Biochemist: The target is halocyanin from Halobacteriales: MSASGFLPYRVETKVGETLRFVNTNSRLHTVTAYQDRIPEDADYFASGGFETEKEARDAWVKRLGGALGTGETFEYTFSVAGTYHYFCVPHEIGGMVGIIEVRD

The starting nanobody, numbered sequentially along its chain, is: QVQLQESGGGLVQAGGSLRLSCKASGIISSIDYLTWYRQAPGKERELVALITNKDPTYTVDSVKGRFTISRDNVQNTVYLEMNNLKPEDTAVYYCNAERLRLLEDYWGQGTQVTVSS

Predicted complex (target, then binder):
């Protein structure tokens, strides 16, 4: 993660592989899925372990929930193939979004 | 444009306290996050504490319980109250203001904090 975006913007991976999101800068970030933009049968994912997008957004607004500081990581293993759209809660308005393509 | 000016730094003995101030000018209602960073010699700048325009604060673990960030909206000033200071807190402390919609942030010039053992 960078101050202005996810790098790379698009990541390809396979079912069963674990992705590690690393905050490499001094700002706080989150990794937060768009609940309506992940495969139908996929589990929701967010840094902080929230189960819905609403829960993840509310946690950030109320207590900065899901925050990843410098060098902190969030890891996730994808079990359903498809396209996953995600974002950083505080920096979404500035275009901090990303795409994960998970293949069989 | 936002101009930021830090003040309140200085030399203090370990165990002592300081209160840093950061006065903002120009843009009052558009600042989303106000953050204190610090940079020790030869090290990268690190986030110390952040306050949002809605109340929540974040404080890095190394200063949790010792440092408190606060905001005075009338005076457009952000404070960092530093208690039980340790030599490892020695650094230049910077104030930062972030306006998310404009992808802009602003930095002050910094204030030196030196903690003697």
């Amino acid at each position: 993660m960078s101050a202005s975006g996810f790098l790379p913007y698009r990541v390809e991976t396979k079912v069963g592989e674990t992705l590690r999101f690393v905050n490499t800068n001094s700002r706080l970030h989150t990794v937060t899925a768009y609940q309506d933009r992940i495969p139908e049968d996929a589990d929701y994912f967010a840094s902080g372990g929230f189960e819905t997008e609403k829960e993840a957004r509310d946690a950030w607004v109320k207590r900065l929930g899901g925050a990843l500081g410098t060098g902190e990581t969030f890891e996730y293993t994808f079990s359903v193939a498809g396209t996953y759209h995600y974002f950083c809660v505080p920096h979404e308005i500035g275009g901090m979004v990303g795409i994960i393509e998970v293949r069989d | 444009q936002v101009q930021l000016q830090e003040s309140g730094g200085g030399l203090v003995q370990a165990g002592g306290s300081l209160r840093l101030s950061c006065k903002a000018s120009g843009i009052i209602s558009s600042i989303d996050y106000l953050t204190w960073y610090r940079q020790a010699p030869g090290k990268e700048r690190e986030l110390v504490a952040l306050i949002t325009n809605k109340d929540p604060t974040y404080t890095v673990d190394s200063v949790k319980g010792r440092f408190t960030i606060s905001r005075d909206n009338v005076q457009n000033t952000v404070y960092l109250e530093m208690n039980n200071l340790k030599p490892e807190d020695t650094a230049v402390y910077y104030c930062n203001a972030e306006r998310l919609r404009l992808l802009e942030d602003y930095w002050g010039q910094g204030t030196q904090v030196t903690v003697s053992s």

Structural biologist: Every structure and binding outcome here is a prediction from a modelled interface, not a measurement.

Biochemist: Is binding lower or higher after D55G/P56A?

Structural biologist: Higher, by prediction, so this becomes the template. In CDR2, Pro56 rests against the target's Lys62 and Leu64, whereas alanine meets Arg63. Neither residue at 55 makes a lasting contact. Both changes could free the loop to settle differently, but this candidate cannot separate them.

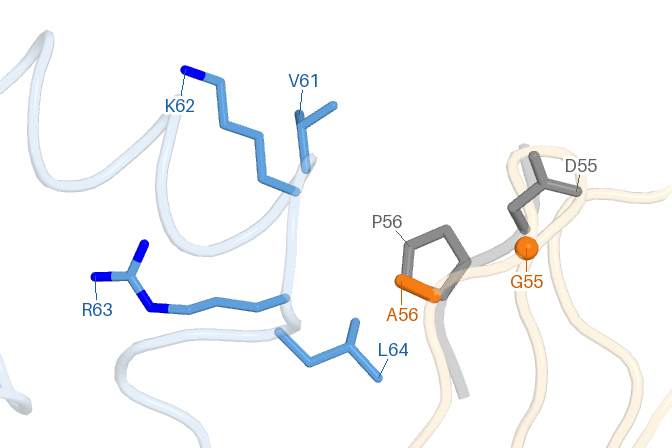
D55G/P56A beside target Val61, Lys62, Arg63 and Leu64, with old side chains gray, new ones orange and target residues blue. Each close-up shows one of several predicted models, with close polar atoms joined by dashes; the description keeps to bonds found in a majority of the models.

Biochemist: Predict the effect of L50Y/R101S on complex formation.

Structural biologist: It is predicted to be strongly disfavoured. Leu50 in CDR2 nestles against the target's Leu28 and Leu64, and Arg101 in CDR3 lies along its Ile93. The candidate has no reliable placement, so I can only infer that tyrosine crowds the leucines or serine leaves Ile93 uncovered.

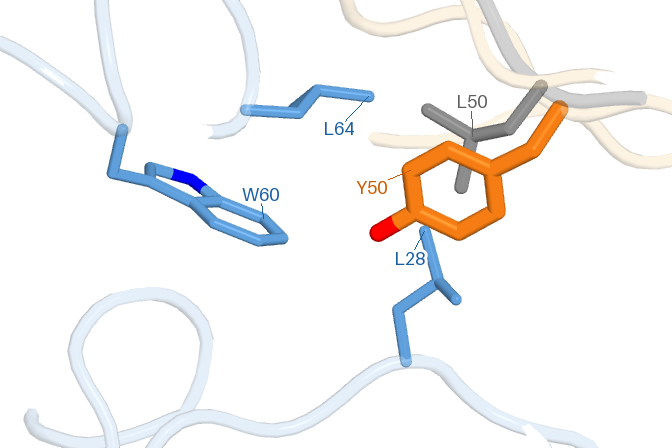
L50Y with target Leu28, Trp60 and Leu64.

Biochemist: Rate R101Y/D105Y as a modification.

Structural biologist: Very harmful, most likely, with no dependable bound model. Besides replacing the arginine on Ile93, it removes CDR3's Asp105, which forms a salt bridge with the target's Arg27. Tyrosine cannot supply that negative charge, though either change could be responsible.

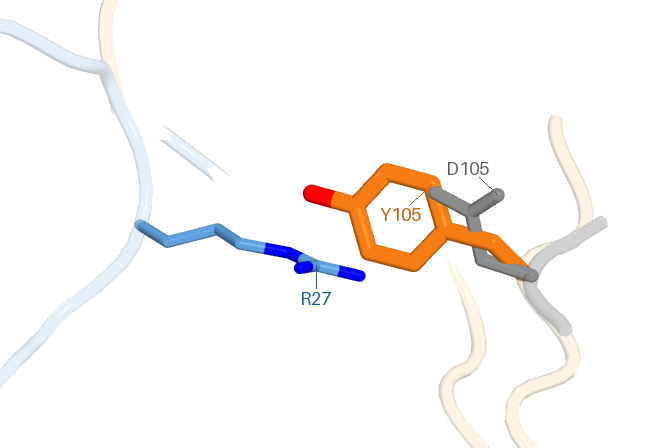
D105Y with target Arg27.

Biochemist: Would ordering L100K give me a better binder?

Structural biologist: No, a worse one is predicted. Leu100 in CDR3 sits on the target's Pro90. The lysine version has no settled position, but a charge is plausibly unwelcome against that nonpolar ring.

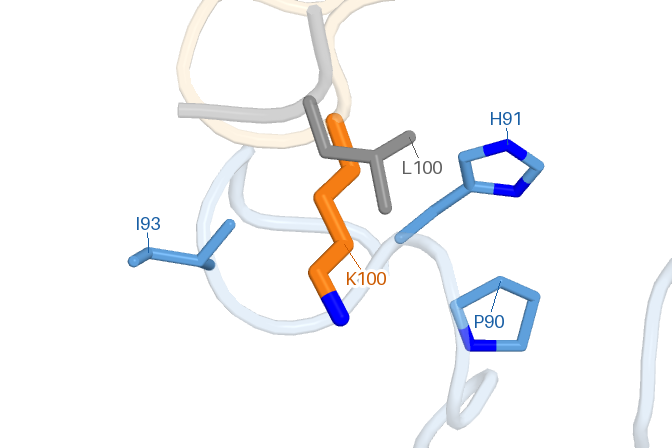
L100K with target Pro90, His91 and Ile93.

Biochemist: Does Y33D/A56P raise or lower binding?

Structural biologist: It lowers predicted binding sharply. Tyr33 in CDR1 hydrogen-bonds to the target's Trp60 and presses against both Trp60 and Pro90. Aspartate is short and charged, a poor substitute for that ring. Proline also returns at 56, and without a trustworthy pose I cannot divide the blame.

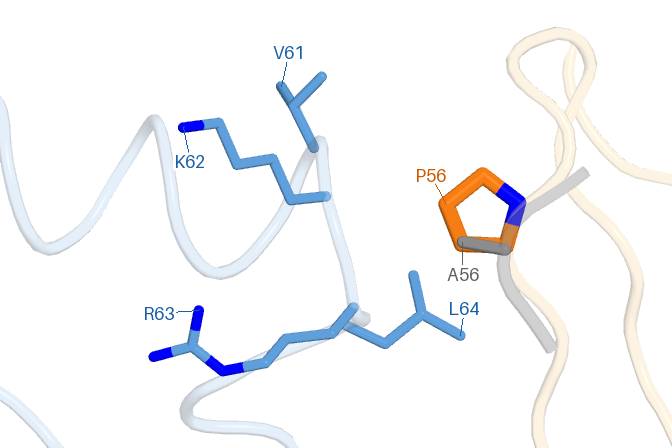
A56P with target Val61, Lys62, Arg63 and Leu64.

Biochemist: What should A56Y do to complex formation?

Structural biologist: Strongly disfavour it, the prediction says. Ala56 puts just a methyl group against the target's Arg63. The tyrosine candidate finds no convincing fit, suggesting too little room for a large ring.

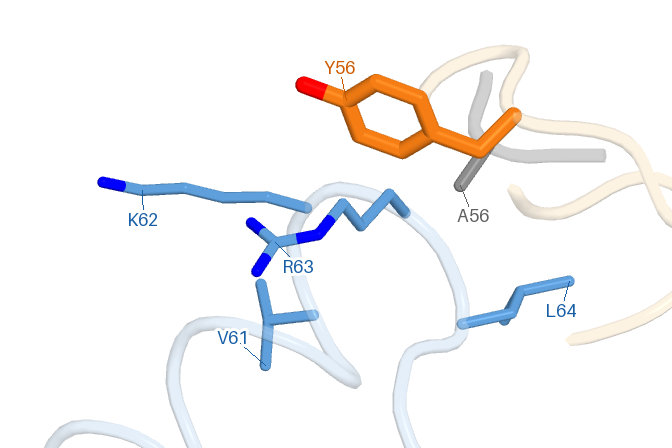
A56Y with target Val61, Lys62, Arg63 and Leu64.

Biochemist: How do you rate A56Y/L100N?

Structural biologist: Harmful, most likely, and again the bound arrangement is uncertain. Along with the tyrosine beside Arg63, polar asparagine replaces the leucine on Pro90. Since A56Y already does badly alone, this says little about asparagine.

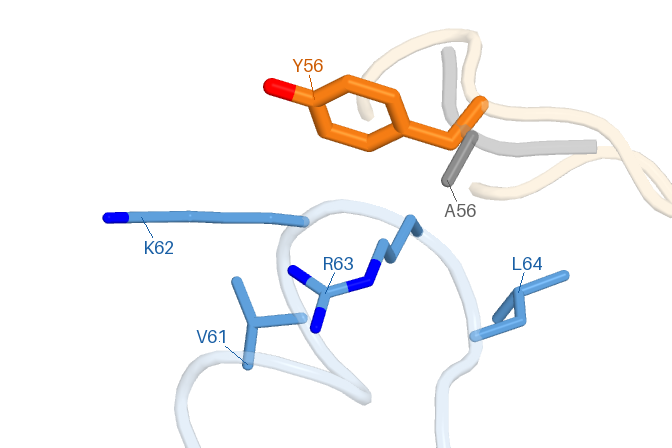
A56Y, from A56Y/L100N, with target Val61, Lys62, Arg63 and Leu64.

Biochemist: Would Y58M/R101M be a better binder to order?

Structural biologist: No, it is expected to be much worse. Tyr58 in CDR2 covers the target's Leu28 and Ala67, while Arg101 covers Ile93. Flexible methionines may reproduce neither the flat ring nor arginine's reach, but no credible pose emerges to show which matters.

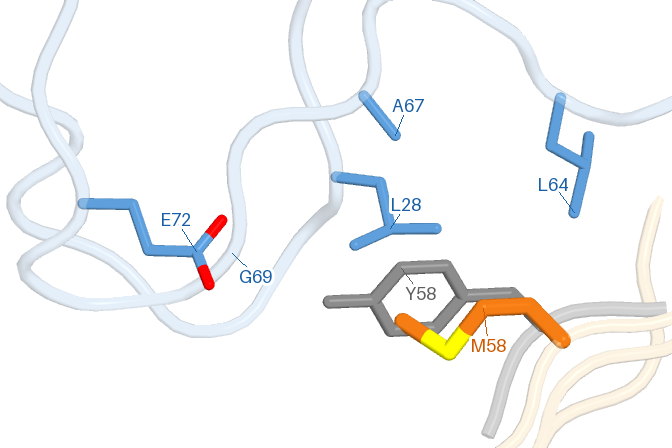
Y58M with target Leu28, Leu64, Ala67, Gly69 and Glu72.

Biochemist: Is binding lower or higher with R99L?

Structural biologist: Higher in the prediction, and it becomes the template. Neither arginine nor leucine at this CDR3 position holds a contact with the target. However, the neighbouring Glu98, already salt-bridged to the target's Arg27, now packs against it too. The benefit may be indirect, through loop shape or the removal of a positive charge.

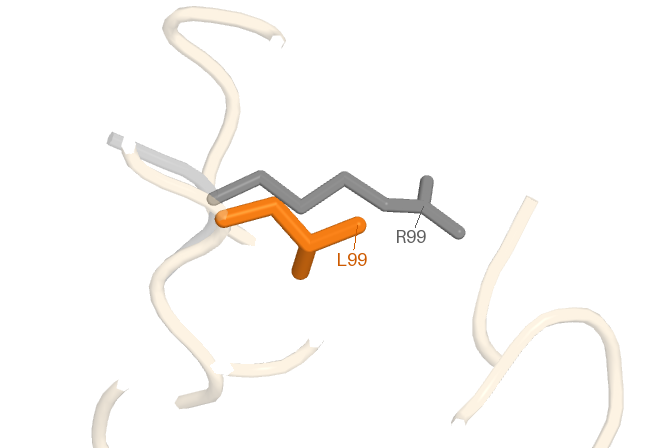
R99L, with no target residue close enough to be drawn.

Biochemist: Predict the outcome of L100T/D105S.

Structural biologist: Complex formation is predicted to be disfavoured. In this comparison, leucine and threonine at 100 both merely graze the target's Pro90, His91 and Ile93. The clearer difference is at 105, where the salt bridge to Arg27 gives way to a faint serine contact. That is the likelier cause, though it is not isolated.

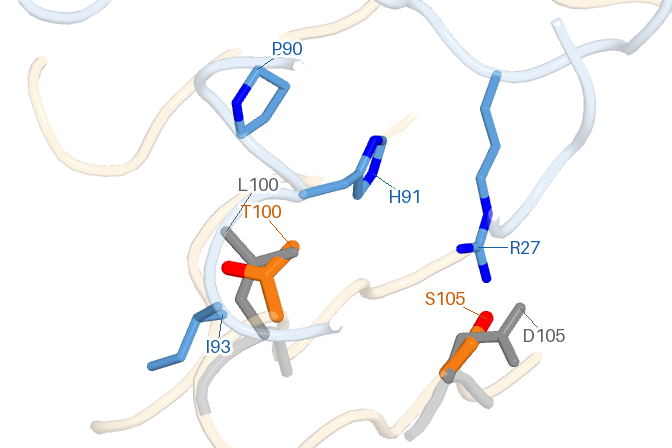
L100T/D105S with target Arg27, Pro90, His91 and Ile93.

Biochemist: Rate T57F for binding.

Structural biologist: Neutral, most likely, so the template keeps threonine. Either side chain at this CDR2 position only brushes the target's Leu64. The extra hydrophobic bulk apparently finds nothing to fill.

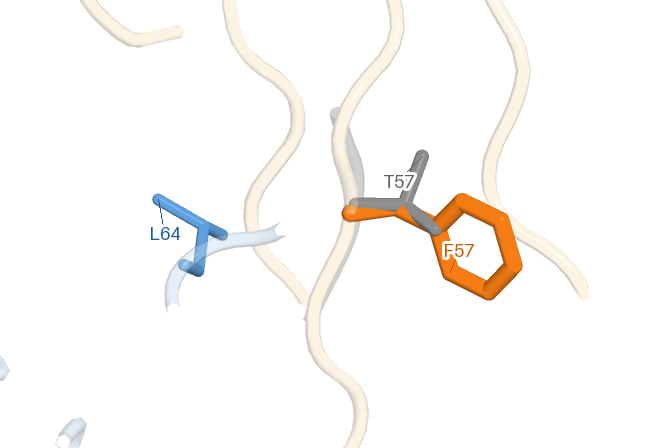
T57F with target Leu64.

Biochemist: Would ordering T52F/A56E get me a better binder?

Structural biologist: No, a far worse one by prediction. In the template, CDR2's Thr52 touches the target's Leu64, and Ala56 fits against Arg63 and Leu64. Enlarging both may overcrowd that patch, although the candidate cannot be placed with confidence.

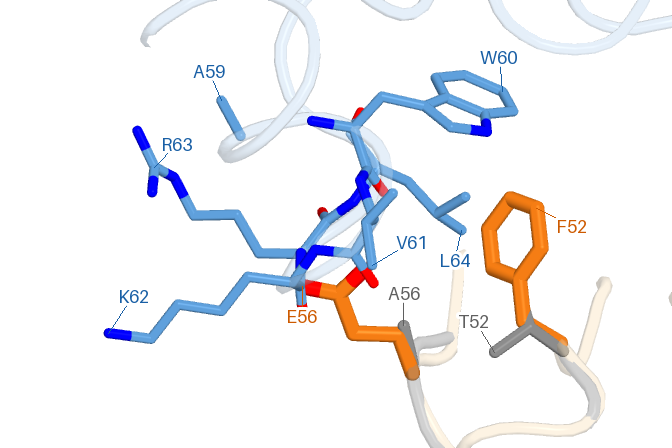
T52F/A56E laid onto the template's pose, with target Ala59, Trp60, Val61, Lys62, Arg63 and Leu64.

Biochemist: Does binding go down or up after K54I/E104S?

Structural biologist: Predicted binding goes up, and both changes enter the template. Lys54 in CDR2 hardly reaches the target's Val61, whereas isoleucine packs against it, a natural hydrophobic pairing. Position 104 in CDR3 has no persistent contact either way, and Glu98 loses its extra packing on Arg27. Isoleucine is the more visible explanation, but serine may contribute.

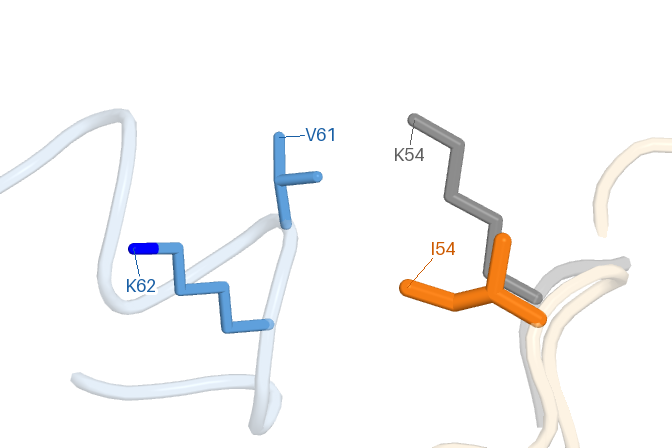
K54I with target Val61 and Lys62.

Biochemist: What do you predict for complex formation with Y33S?

Structural biologist: It should be disfavoured. The hydrogen bond to the target's Trp60 disappears, as does the packing on Trp60 and Pro90. Serine keeps a hydroxyl but seems too short to deliver it.

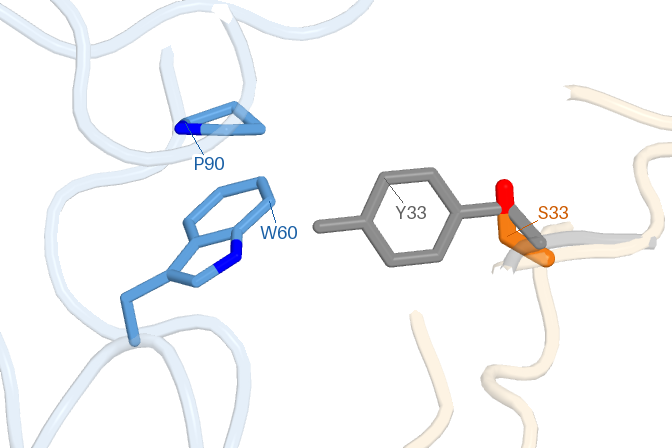
Y33S with target Trp60 and Pro90.

Biochemist: And your rating for I54L/A56E?

Structural biologist: Very harmful, most likely. Leucine only skims the target's Val61, where isoleucine sits snugly. Glutamate meets Lys62 in place of alanine's partners, Arg63 and Leu64. An acid looks attractive beside those basic residues, yet no salt bridge appears, and both changes give up existing packing.

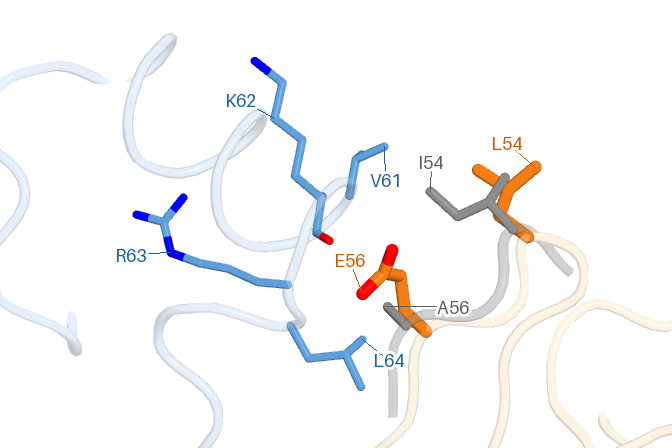
I54L/A56E with target Val61, Lys62, Arg63 and Leu64.

Biochemist: Would ordering Y33L improve on my current binder?

Structural biologist: No, it is predicted to bind less well. Leucine keeps no stable contact with the target's Trp60 or Pro90, and Glu98 regaining its packing on Arg27 does not compensate. Taken with serine, this suggests that neither a hydroxyl nor hydrophobicity alone replaces tyrosine.

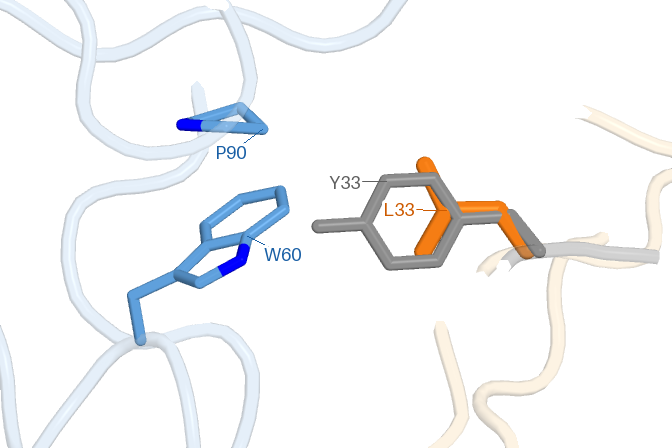
Y33L with target Trp60 and Pro90.

Biochemist: Is binding lower or higher after A56P by itself?

Structural biologist: Lower, as modelled. Proline retains the contacts with the target's Arg63 and Leu64 and adds Lys62, so lost contacts do not explain it. Its rigid backbone may strain the loop. With Gly55 unchanged, this isolates a preference for alanine over proline in the current template.

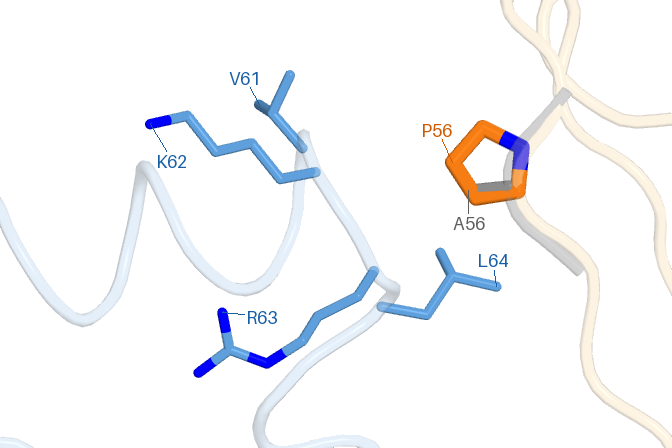
A56P with target Val61, Lys62, Arg63 and Leu64.

Biochemist: Predict how L100W affects complex formation.

Structural biologist: It is predicted to be heavily disfavoured, with no well-defined pose. Tryptophan is hydrophobic, like the leucine lying on the target's Pro90, but it is probably too bulky for that spot.

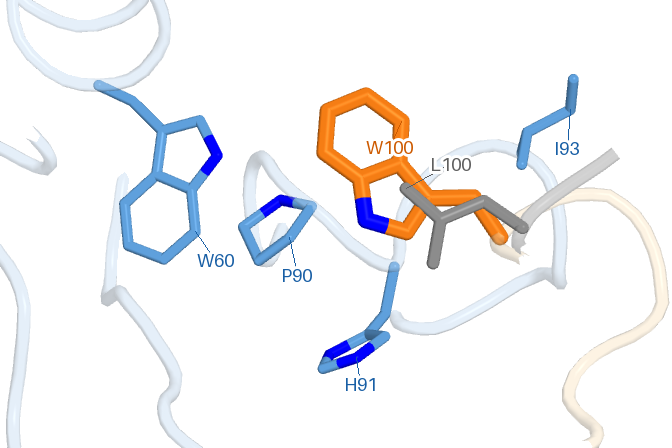
L100W with target Trp60, Pro90, His91 and Ile93.

Biochemist: Which design comes out best overall?

Structural biologist: The template carrying K54I/D55G/P56A/R99L/E104S. It is predicted to bind far better than the starting nanobody, with moderate confidence in its interface. Its sequence is: QVQLQESGGGLVQAGGSLRLSCKASGIISSIDYLTWYRQAPGKERELVALITNIGATYTVDSVKGRFTISRDNVQNTVYLEMNNLKPEDTAVYYCNAELLRLLSDYWGQGTQVTVSS

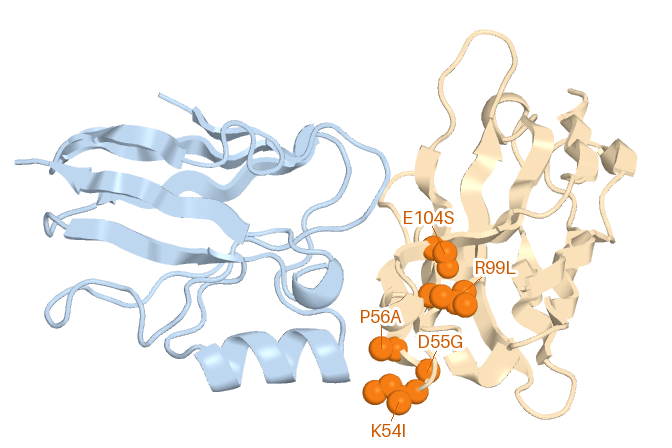
The whole final complex, with the target pale blue, the binder pale orange and the side chains that differ from the start as orange spheres.

Biochemist: So what does this target want from a binder?

Structural biologist: The predictions favour close-fitting nonpolar contacts alongside a few polar anchors. The binder's Tyr33 supplies a ring and a hydrogen bond for the target's Trp60 and also covers Pro90. Acidic Glu98 and Asp105 pair with the target's Arg27, and Glu98 hydrogen-bonds to His91.

In CDR2, they favour branched, hydrophobic Ile54 against the target's Val61 and small Ala56 against Arg63 and Leu64. The binder's Leu50, Thr52 and Tyr58 cover the patch formed by Leu28, Leu64 and Ala67. In CDR3, medium-sized Leu100 suits Pro90, Arg101 and Leu103 lie on Ile93, and leucine beats arginine at 99 without a steady contact.

Some of this is less certain. Positions 50, 52, 54, 58, 101 and 105 change only in pairs. The framework's Tyr37 and Leu47, on the target's Ser26 and Leu28, go untested, as does the possible repulsion between the binder's Asp61 and the target's Glu72.

The predictions argue against replacing Tyr33, putting bulk or proline at 56, placing lysine or tryptophan at 100, or giving up the acid at 105.